User: The target is a bacterial protein with a putative pyridoxamine 5'-phosphate oxidase domain.

Target: MEIRHSADELLGRFKRGSTGILGTVNTNTNESRLRVMYYGVDDDFNCYMMSTKGSPKVEQISMCSSVAFLIFVVEEPYDLSWEIEVNGQAVFLDNDSEIQIALKTMMDRNPFADVALESGITRQFDFFKLIPVTIRFRIYGEALQGNEPTILEFDSNKMP

My starting minibinder: KLSFEEFREKVQEIVDDNEDLTEEELDEILGDDDELLSDETLVAFMTAPITKKIKKRFKEEGDDDEEEIKEEVEELAEFFYLTQFN

Predicted starting complex, target first:
Amino acid sequence: MEIRHSADELLGRFKRGSTGILGTVNTNTNESRLRVMYYGVDDDFNCYMMSTKGSPKVEQISMCSSVAFLIFVVEEPYDLSWEIEVNGQAVFLDNDSEIQIALKTMMDRNPFADVALESGITRQFDFFKLIPVTIRFRIYGEALQGNEPTILEFDSNKMP
Amino acid sequence: KLSFEEFREKVQEIVDDNEDLTEEELDEILGDDDELLSDETLVAFMTAPITKKIKKRFKEEGDDDEEEIKEEVEELAEFFYLTQFN
Repeated sequence: MEIRHSADELLGRFKRGSTGILGTVNTNTNESRLRVMYYGVDDDFNCYMMSTKGSPKVEQISMCSSVAFLIFVVEEPYDLSWEIEVNGQAVFLDNDSEIQIALKTMMDRNPFADVALESGITRQFDFFKLIPVTIRFRIYGEALQGNEPTILEFDSNKMP
Repeated sequence: KLSFEEFREKVQEIVDDNEDLTEEELDEILGDDDELLSDETLVAFMTAPITKKIKKRFKEEGDDDEEEIKEEVEELAEFFYLTQFN
């Protein structure tokens, strides 16, 4: 019998957290780079993030928009520990309405998004939306029993 | 560009000096110019409001442990550096 988890369960778990690990590619060196990011996630599994202009991740995304994002949570007992891995495309937001959506989605998760929203200081940051292509979800106890991850596939052409 | 050590020193100064820039004061400093703030000024602008909120929360809870407030602000500011400047 195959173990399956619903999209609603995955979304609920995704909305529990506020940080994850963003992977980008430096196309000049073919080096993968990782760093911790705050995020907010919407009901379509899009993740919103912000970073100071000119940071290495912003430069890397501008050259290669294909990114990865990982959340993992250690539970008690450890077999209930889980992870969500997103592969997708990062798209910079360049108008006020999209930036406001990003800020509101990150609100109460990224305290610096709260400050930016309250102060109106947004021009210091680049805001981007991670549009998922594939999401993989595993519970570690299930994986150790040989079960495959739950996979969500997305069609980027359906995005509004 | 600030090093991580310079970043921590600036945060410490803001916590100790109780920087109180209002939204109106920030708007006056920034204006409509497209010029970006220096790293030092951005750190001050982002850290000072958070410091104020943390101090207010501790006061509302009846807890005036200044060392805990300082530790919380420093941890948050370090995470700002790691998530925004890296």

What is the site like?

Expert: It combines strand residues such as Val36, Tyr38 and Phe125, helical ones such as Phe112, Val115 and Glu118, and loops bearing Ile121 and Gln124. Every structure and outcome here is computed, with nothing measured. Edited residues are the binder's, and the partners they touch are the target's.

User: The opening round changes Leu37 to His and Ile50 to Ala. Loop residue Leu37 lies against Gln124, hydrogen-bonding through its backbone; Ile50, in helix 3, touches Phe112 and Val115. How does the variant compare?

Expert: Its predicted binding falls behind the start, and it has no reliable pose. Both edits give up greasy side chains, which may weaken packing.

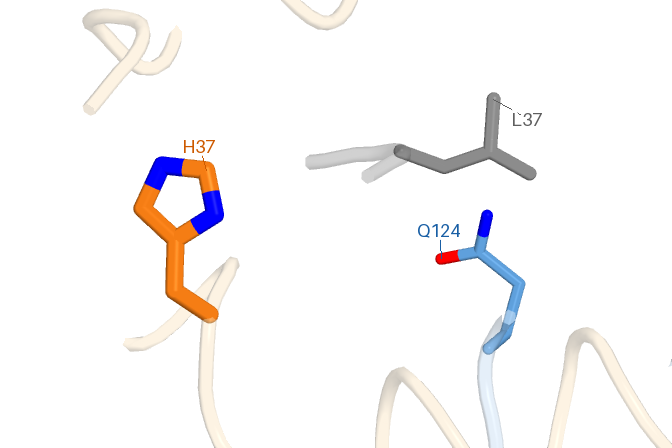
Leu37 to His overlaid on the earlier pose near Gln124, with the old side chain gray, the new orange and target residues blue. In every panel, a dashed line is a polar contact in that particular model; the text counts only contacts that most of the models share.

User: Do Phe80 to Ile and Phe85 to Glu help or hurt? In helix 4, Phe80 meets Phe112 and Phe125, and Phe85 meets Thr52.

Expert: They are predicted to hurt, leaving the pose uncertain. Losing ring-to-ring packing at 80 is one possible cause.

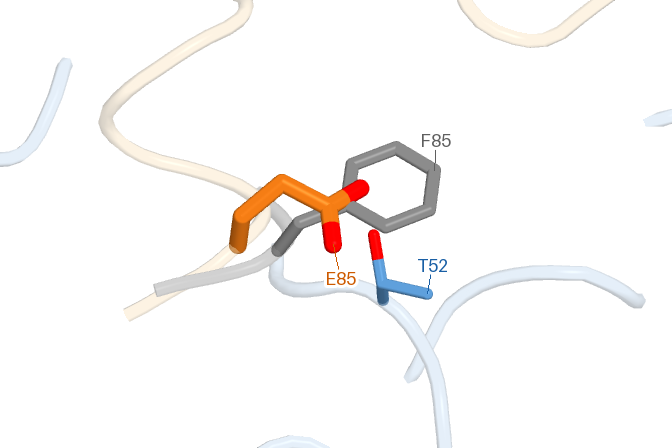
Phe85 to Glu beside the target's Thr52.

User: Glu23, in helix 2, has no steady partner; Gln84, in helix 4, hydrogen-bonds to the backbone of Met50 and Ser51. True or false: Glu23 to Val with Gln84 to Leu favors binding.

Expert: False; the prediction is weaker binding, with no dependable pose. Leucine lacks glutamine's hydrogen-bonding amide, which may matter.

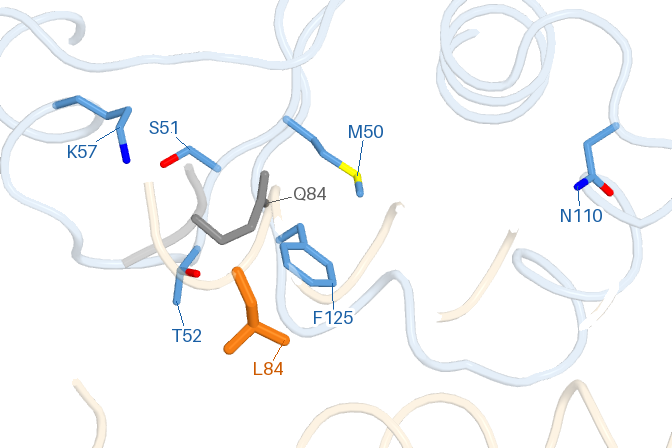
Gln84 to Leu near the target's Met50, Ser51 and Thr52.

User: How do Asp34 to Ser, Leu42 to Tyr and Phe85 to Leu stack up? Loop residue Asp34 has no lasting contact, Leu42 in helix 3 touches Gln124 and Phe125, and Phe85 touches Thr52.

Expert: Behind the start in predicted binding, without a trustworthy pose. Tyrosine might crowd position 42, but the edits cannot be separated.

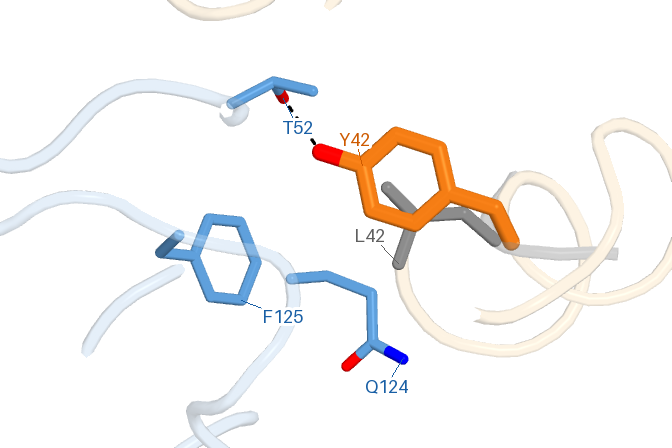
Leu42 to Tyr near the target's Thr52, Gln124 and Phe125.

User: Do Gln12 to Glu, Pro49 to Trp and Asn86 to Gln improve or spoil things? Gln12, in helix 1, has no steady partner; Pro49, in helix 3, touches Val115; terminal Asn86 grazes Arg35, Pro56 and Lys57.

Expert: They greatly improve predicted binding, and all three enter the working design. Trp49 spans Val115, Glu118 and Ser119, though binder Ile50 loses Val115. Gln86 forms a backbone-to-backbone hydrogen bond with Lys57, while Glu12 stays unengaged. The broad indole plausibly covers the target helix better, but no edit is isolated.

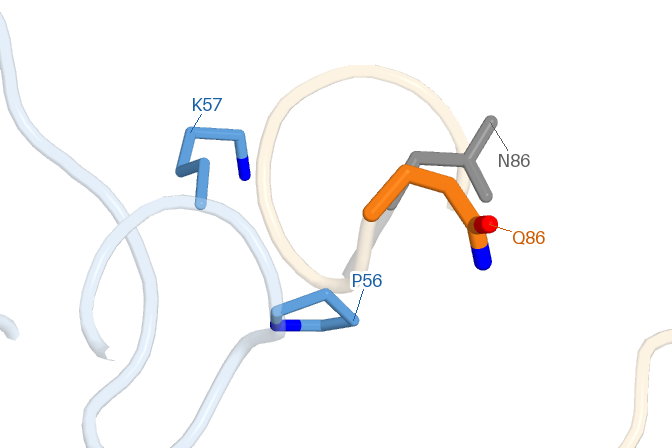
Asn86 to Gln beside the target's Pro56 and Lys57.

User: Asp34 now brushes Arg123. In helix 4, Phe79 touches Val36, Tyr38 and Phe112, and Phe80 touches Phe112 and Phe125. True or false: Asp34 to Ser, Phe79 to Pro and Phe80 to Leu favor binding.

Expert: False; predicted binding drops sharply, and the pose is unresolved. Two rings disappear, and proline probably disrupts the helix.

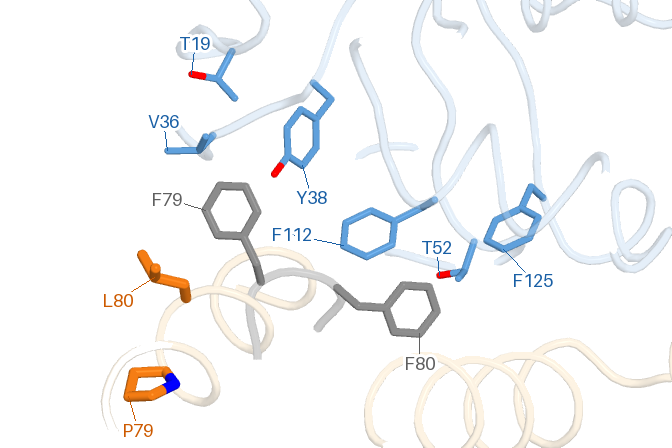
Phe79 to Pro and Phe80 to Leu overlaid on the earlier pose near Val36, Tyr38, Phe112 and Phe125.

User: Where do Lys1 to Ser, Phe45 to Arg and Trp49 to Ser land? Lys1 skims Ser55, Phe45 in helix 3 covers Ser119 and Ile121, and Trp49 covers Val115, Glu118 and Ser119.

Expert: Behind the working design, as modelled. Ser1 has no steady contact. Arg45 and Ser49 both hydrogen-bond to Ser119, and Arg45 keeps Ile121, but binder Leu30 and Leu36 lose some packing. The new bonds apparently cannot replace the lost nonpolar surface.

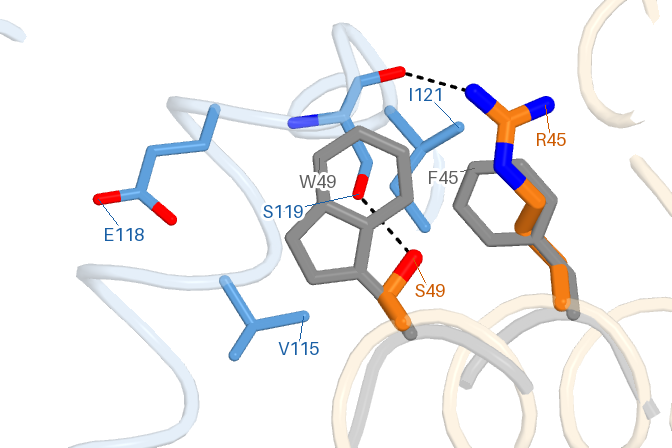
Phe45 to Arg and Trp49 to Ser near Val115, Glu118, Ser119 and Ile121.

User: Do Asp34 to Ala, Leu37 to Met and Phe79 to Glu help or harm? The old residues graze Arg123, hold Gln124, and meet Val36, Tyr38 and Phe112, respectively.

Expert: They do heavy harm to predicted binding, and no convincing pose emerges. Glu79 would put a charge against a largely nonpolar patch, a likely cost.

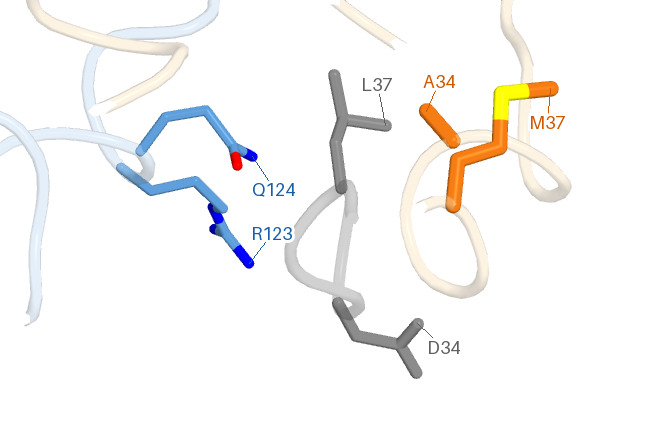
Leu37 to Met and Asp34 to Ala overlaid on the earlier pose near Arg123 and Gln124.

User: Phe79 still sits on that patch, and Phe85 on Thr52. True or false: Phe79 to Tyr with Phe85 to Met favors binding.

Expert: True by prediction, so both join the working design. Tyr79 keeps only Phe112, and Met85 just brushes Thr52 and its neighbors. Binder Lys53 gains packing with Glu118, and Phe80 with Thr52. The edited residues' contacts don't explain the gain.

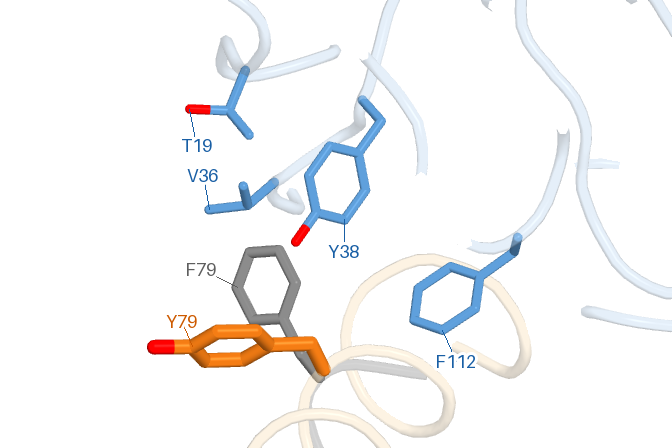
Phe79 to Tyr near the target's Val36, Tyr38 and Phe112.

User: How do Ile50 to Phe and Thr83 to Trp compare? Ile50 now only grazes Phe112; Thr83, in helix 4, touches Val36 and Tyr38, and its backbone bonds to Lys57.

Expert: Far behind in expected binding. Phe50 reaches Val115, and Trp83 covers Val36, Met37 and Tyr38 but drops the Lys57 bond. Binder Met46 loses Phe125, Trp49 its hydrogen bond to Glu118, and Lys53 its packing there. The extra bulk may shift the binder.

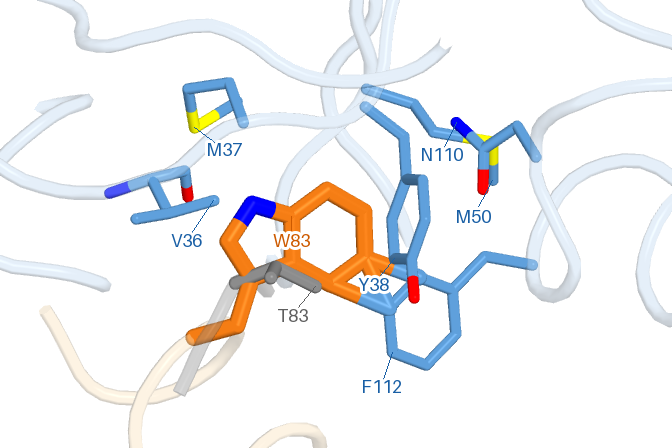
Thr83 to Trp near the target's Val36, Met37 and Tyr38.

User: Do Lys53 to Glu, Leu76 to Ala and Gln84 to Leu improve or spoil binding? Lys53, in helix 3, forms a salt bridge with Glu118; Leu76, in helix 4, touches Pro111 and Phe112; Gln84 touches Met50 and Phe112, its backbone bonding to Ser51 and Thr52.

Expert: They spoil it badly in the prediction. Glu53 sets a like charge beside Glu118, and Ala76 hardly reaches Phe112. Leu84 keeps the backbone bonds and adds contacts, including Phe125, but repulsion and lost packing probably outweigh them.

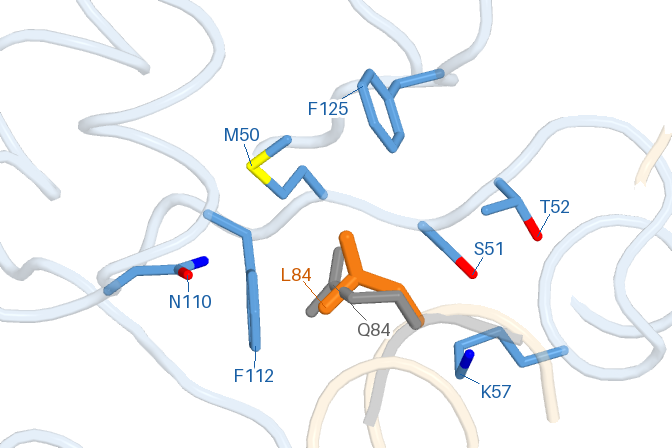
Gln84 to Leu near the target's Met50, Ser51, Phe112 and Phe125.

User: Leu30, in helix 2, touches Ile121 and bonds to Arg123 through its backbone. Loop residue Asp33 skims Arg123, and Phe45 covers Ser119 and Ile121. True or false: Leu30 to Tyr, Asp33 to Trp and Phe45 to Leu favor binding.

Expert: False; they are expected to weaken it. Tyr30 disengages and Leu45 keeps only Ile121. Trp33 reaches Ser119, Ile121 and Gln124, but seemingly cannot compensate, and Trp49 loses its Glu118 bond.

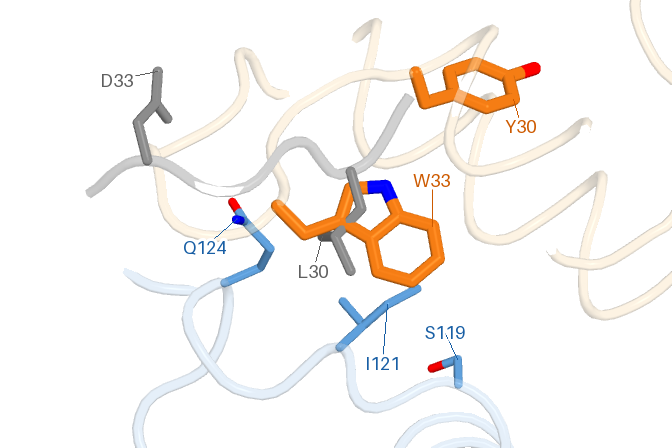
Asp33 to Trp and Leu30 to Tyr near Ser119, Ile121 and Gln124, with the old binder overlaid on the new pose.

User: How do Leu30 to Phe and Phe45 to Trp fare? Both old residues rest on Ile121.

Expert: Far behind the working design in modelled binding. Phe30 keeps Ile121 but loses the Arg123 bond, while Trp45 trades Ile121 for Val115. Larger rings may fit this loop poorly.

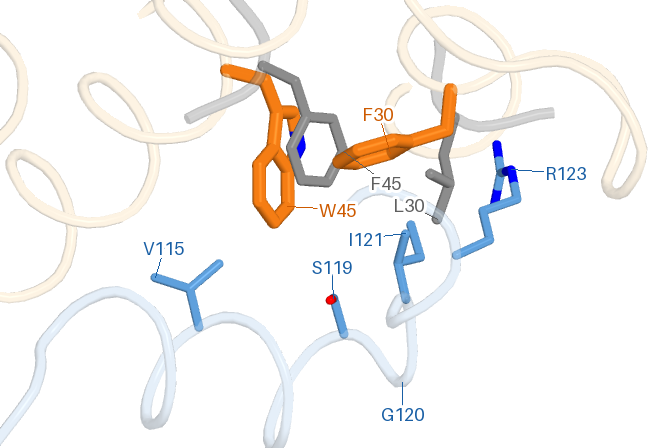
Leu30 to Phe and Phe45 to Trp near Val115, Ser119, Ile121 and Arg123.

User: Do Asp27 to Gly and Gln84 to Ile help or hurt? Asp27, in helix 2, brushes Ser119; Gln84 lies against Met50 and Phe112.

Expert: They hurt predicted binding severely. Gly27 has no steady contact. Ile84 keeps the backbone bonds and adds packing with Ser51 and Phe125, while binder Phe80 loses Thr52. Contacts hardly account for such a drop; glycine may loosen its helix, or this spot may prefer a polar side chain.

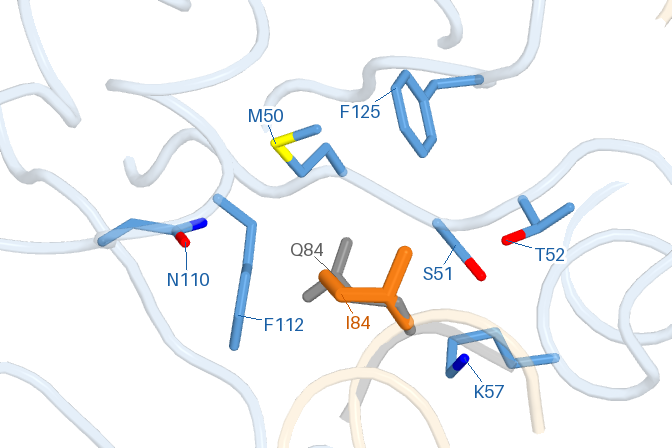
Gln84 to Ile near the target's Met50, Ser51, Thr52 and Phe125.

User: Loop residue Leu36 touches the target's Lys53, Arg123 and Gln124; Trp49 covers Val115, Glu118 and Ser119. True or false: Leu36 to Met with Trp49 to Tyr favors binding.

Expert: False; predicted binding is about level, so the working design stays. Both keep their packing partners, suggesting similar chemistry suffices. The hydrogen bond from 49 to Glu118 goes, as does binder Met46's contact with Phe125, while the binder's loop gains backbone bonds to Arg123.

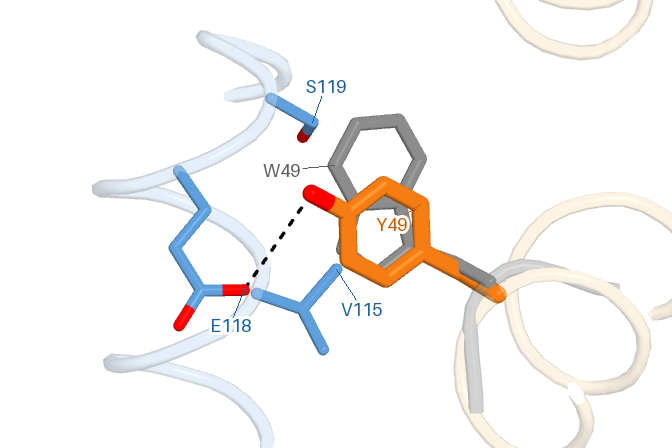
Trp49 to Tyr near the target's Val115, Glu118 and Ser119.

User: Which design is best overall?

Expert: The one carrying Glu12, Trp49, Tyr79, Met85 and Gln86. Its interface is confidently modelled, and its predicted binding far exceeds the start's.

Sequence: KLSFEEFREKVEEIVDDNEDLTEEELDEILGDDDELLSDETLVAFMTAWITKKIKKRFKEEGDDDEEEIKEEVEELAEYFYLTQMQ

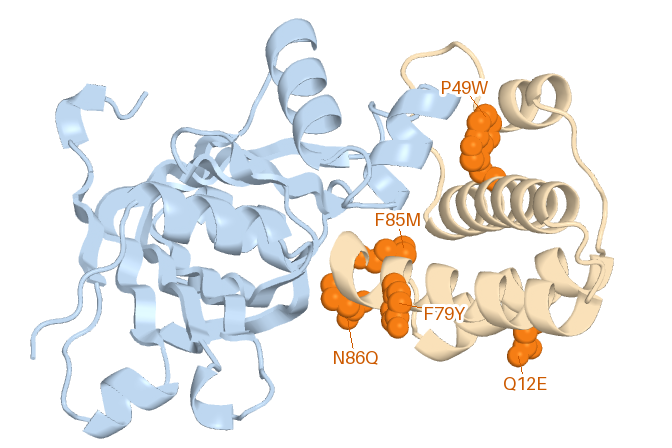
The final complex, target pale blue and binder pale orange, with side chains changed from the start as orange spheres.

User: What does this target want from a binder?

Expert: The predictions favor nonpolar or aromatic cover for Phe112 and Phe125, from binder Met46, Leu76, Tyr79 and Phe80. They favor tryptophan or perhaps tyrosine at 49 over Val115, with a positive charge at 53 facing Glu118. Binder Leu30 and Phe45 suit Ile121, and Leu36, Leu37 and Leu42 suit Gln124. Small Thr83 fits by Val36 and Tyr38, with Gln84 bonding along Ser51 and Thr52.

Since edits always came in groups, individual preferences are inferences. The predictions argue against proline or glutamate at 79, an acid at 53, aliphatic replacements at 80 or 84, and extra bulk at 30, 45 or 83.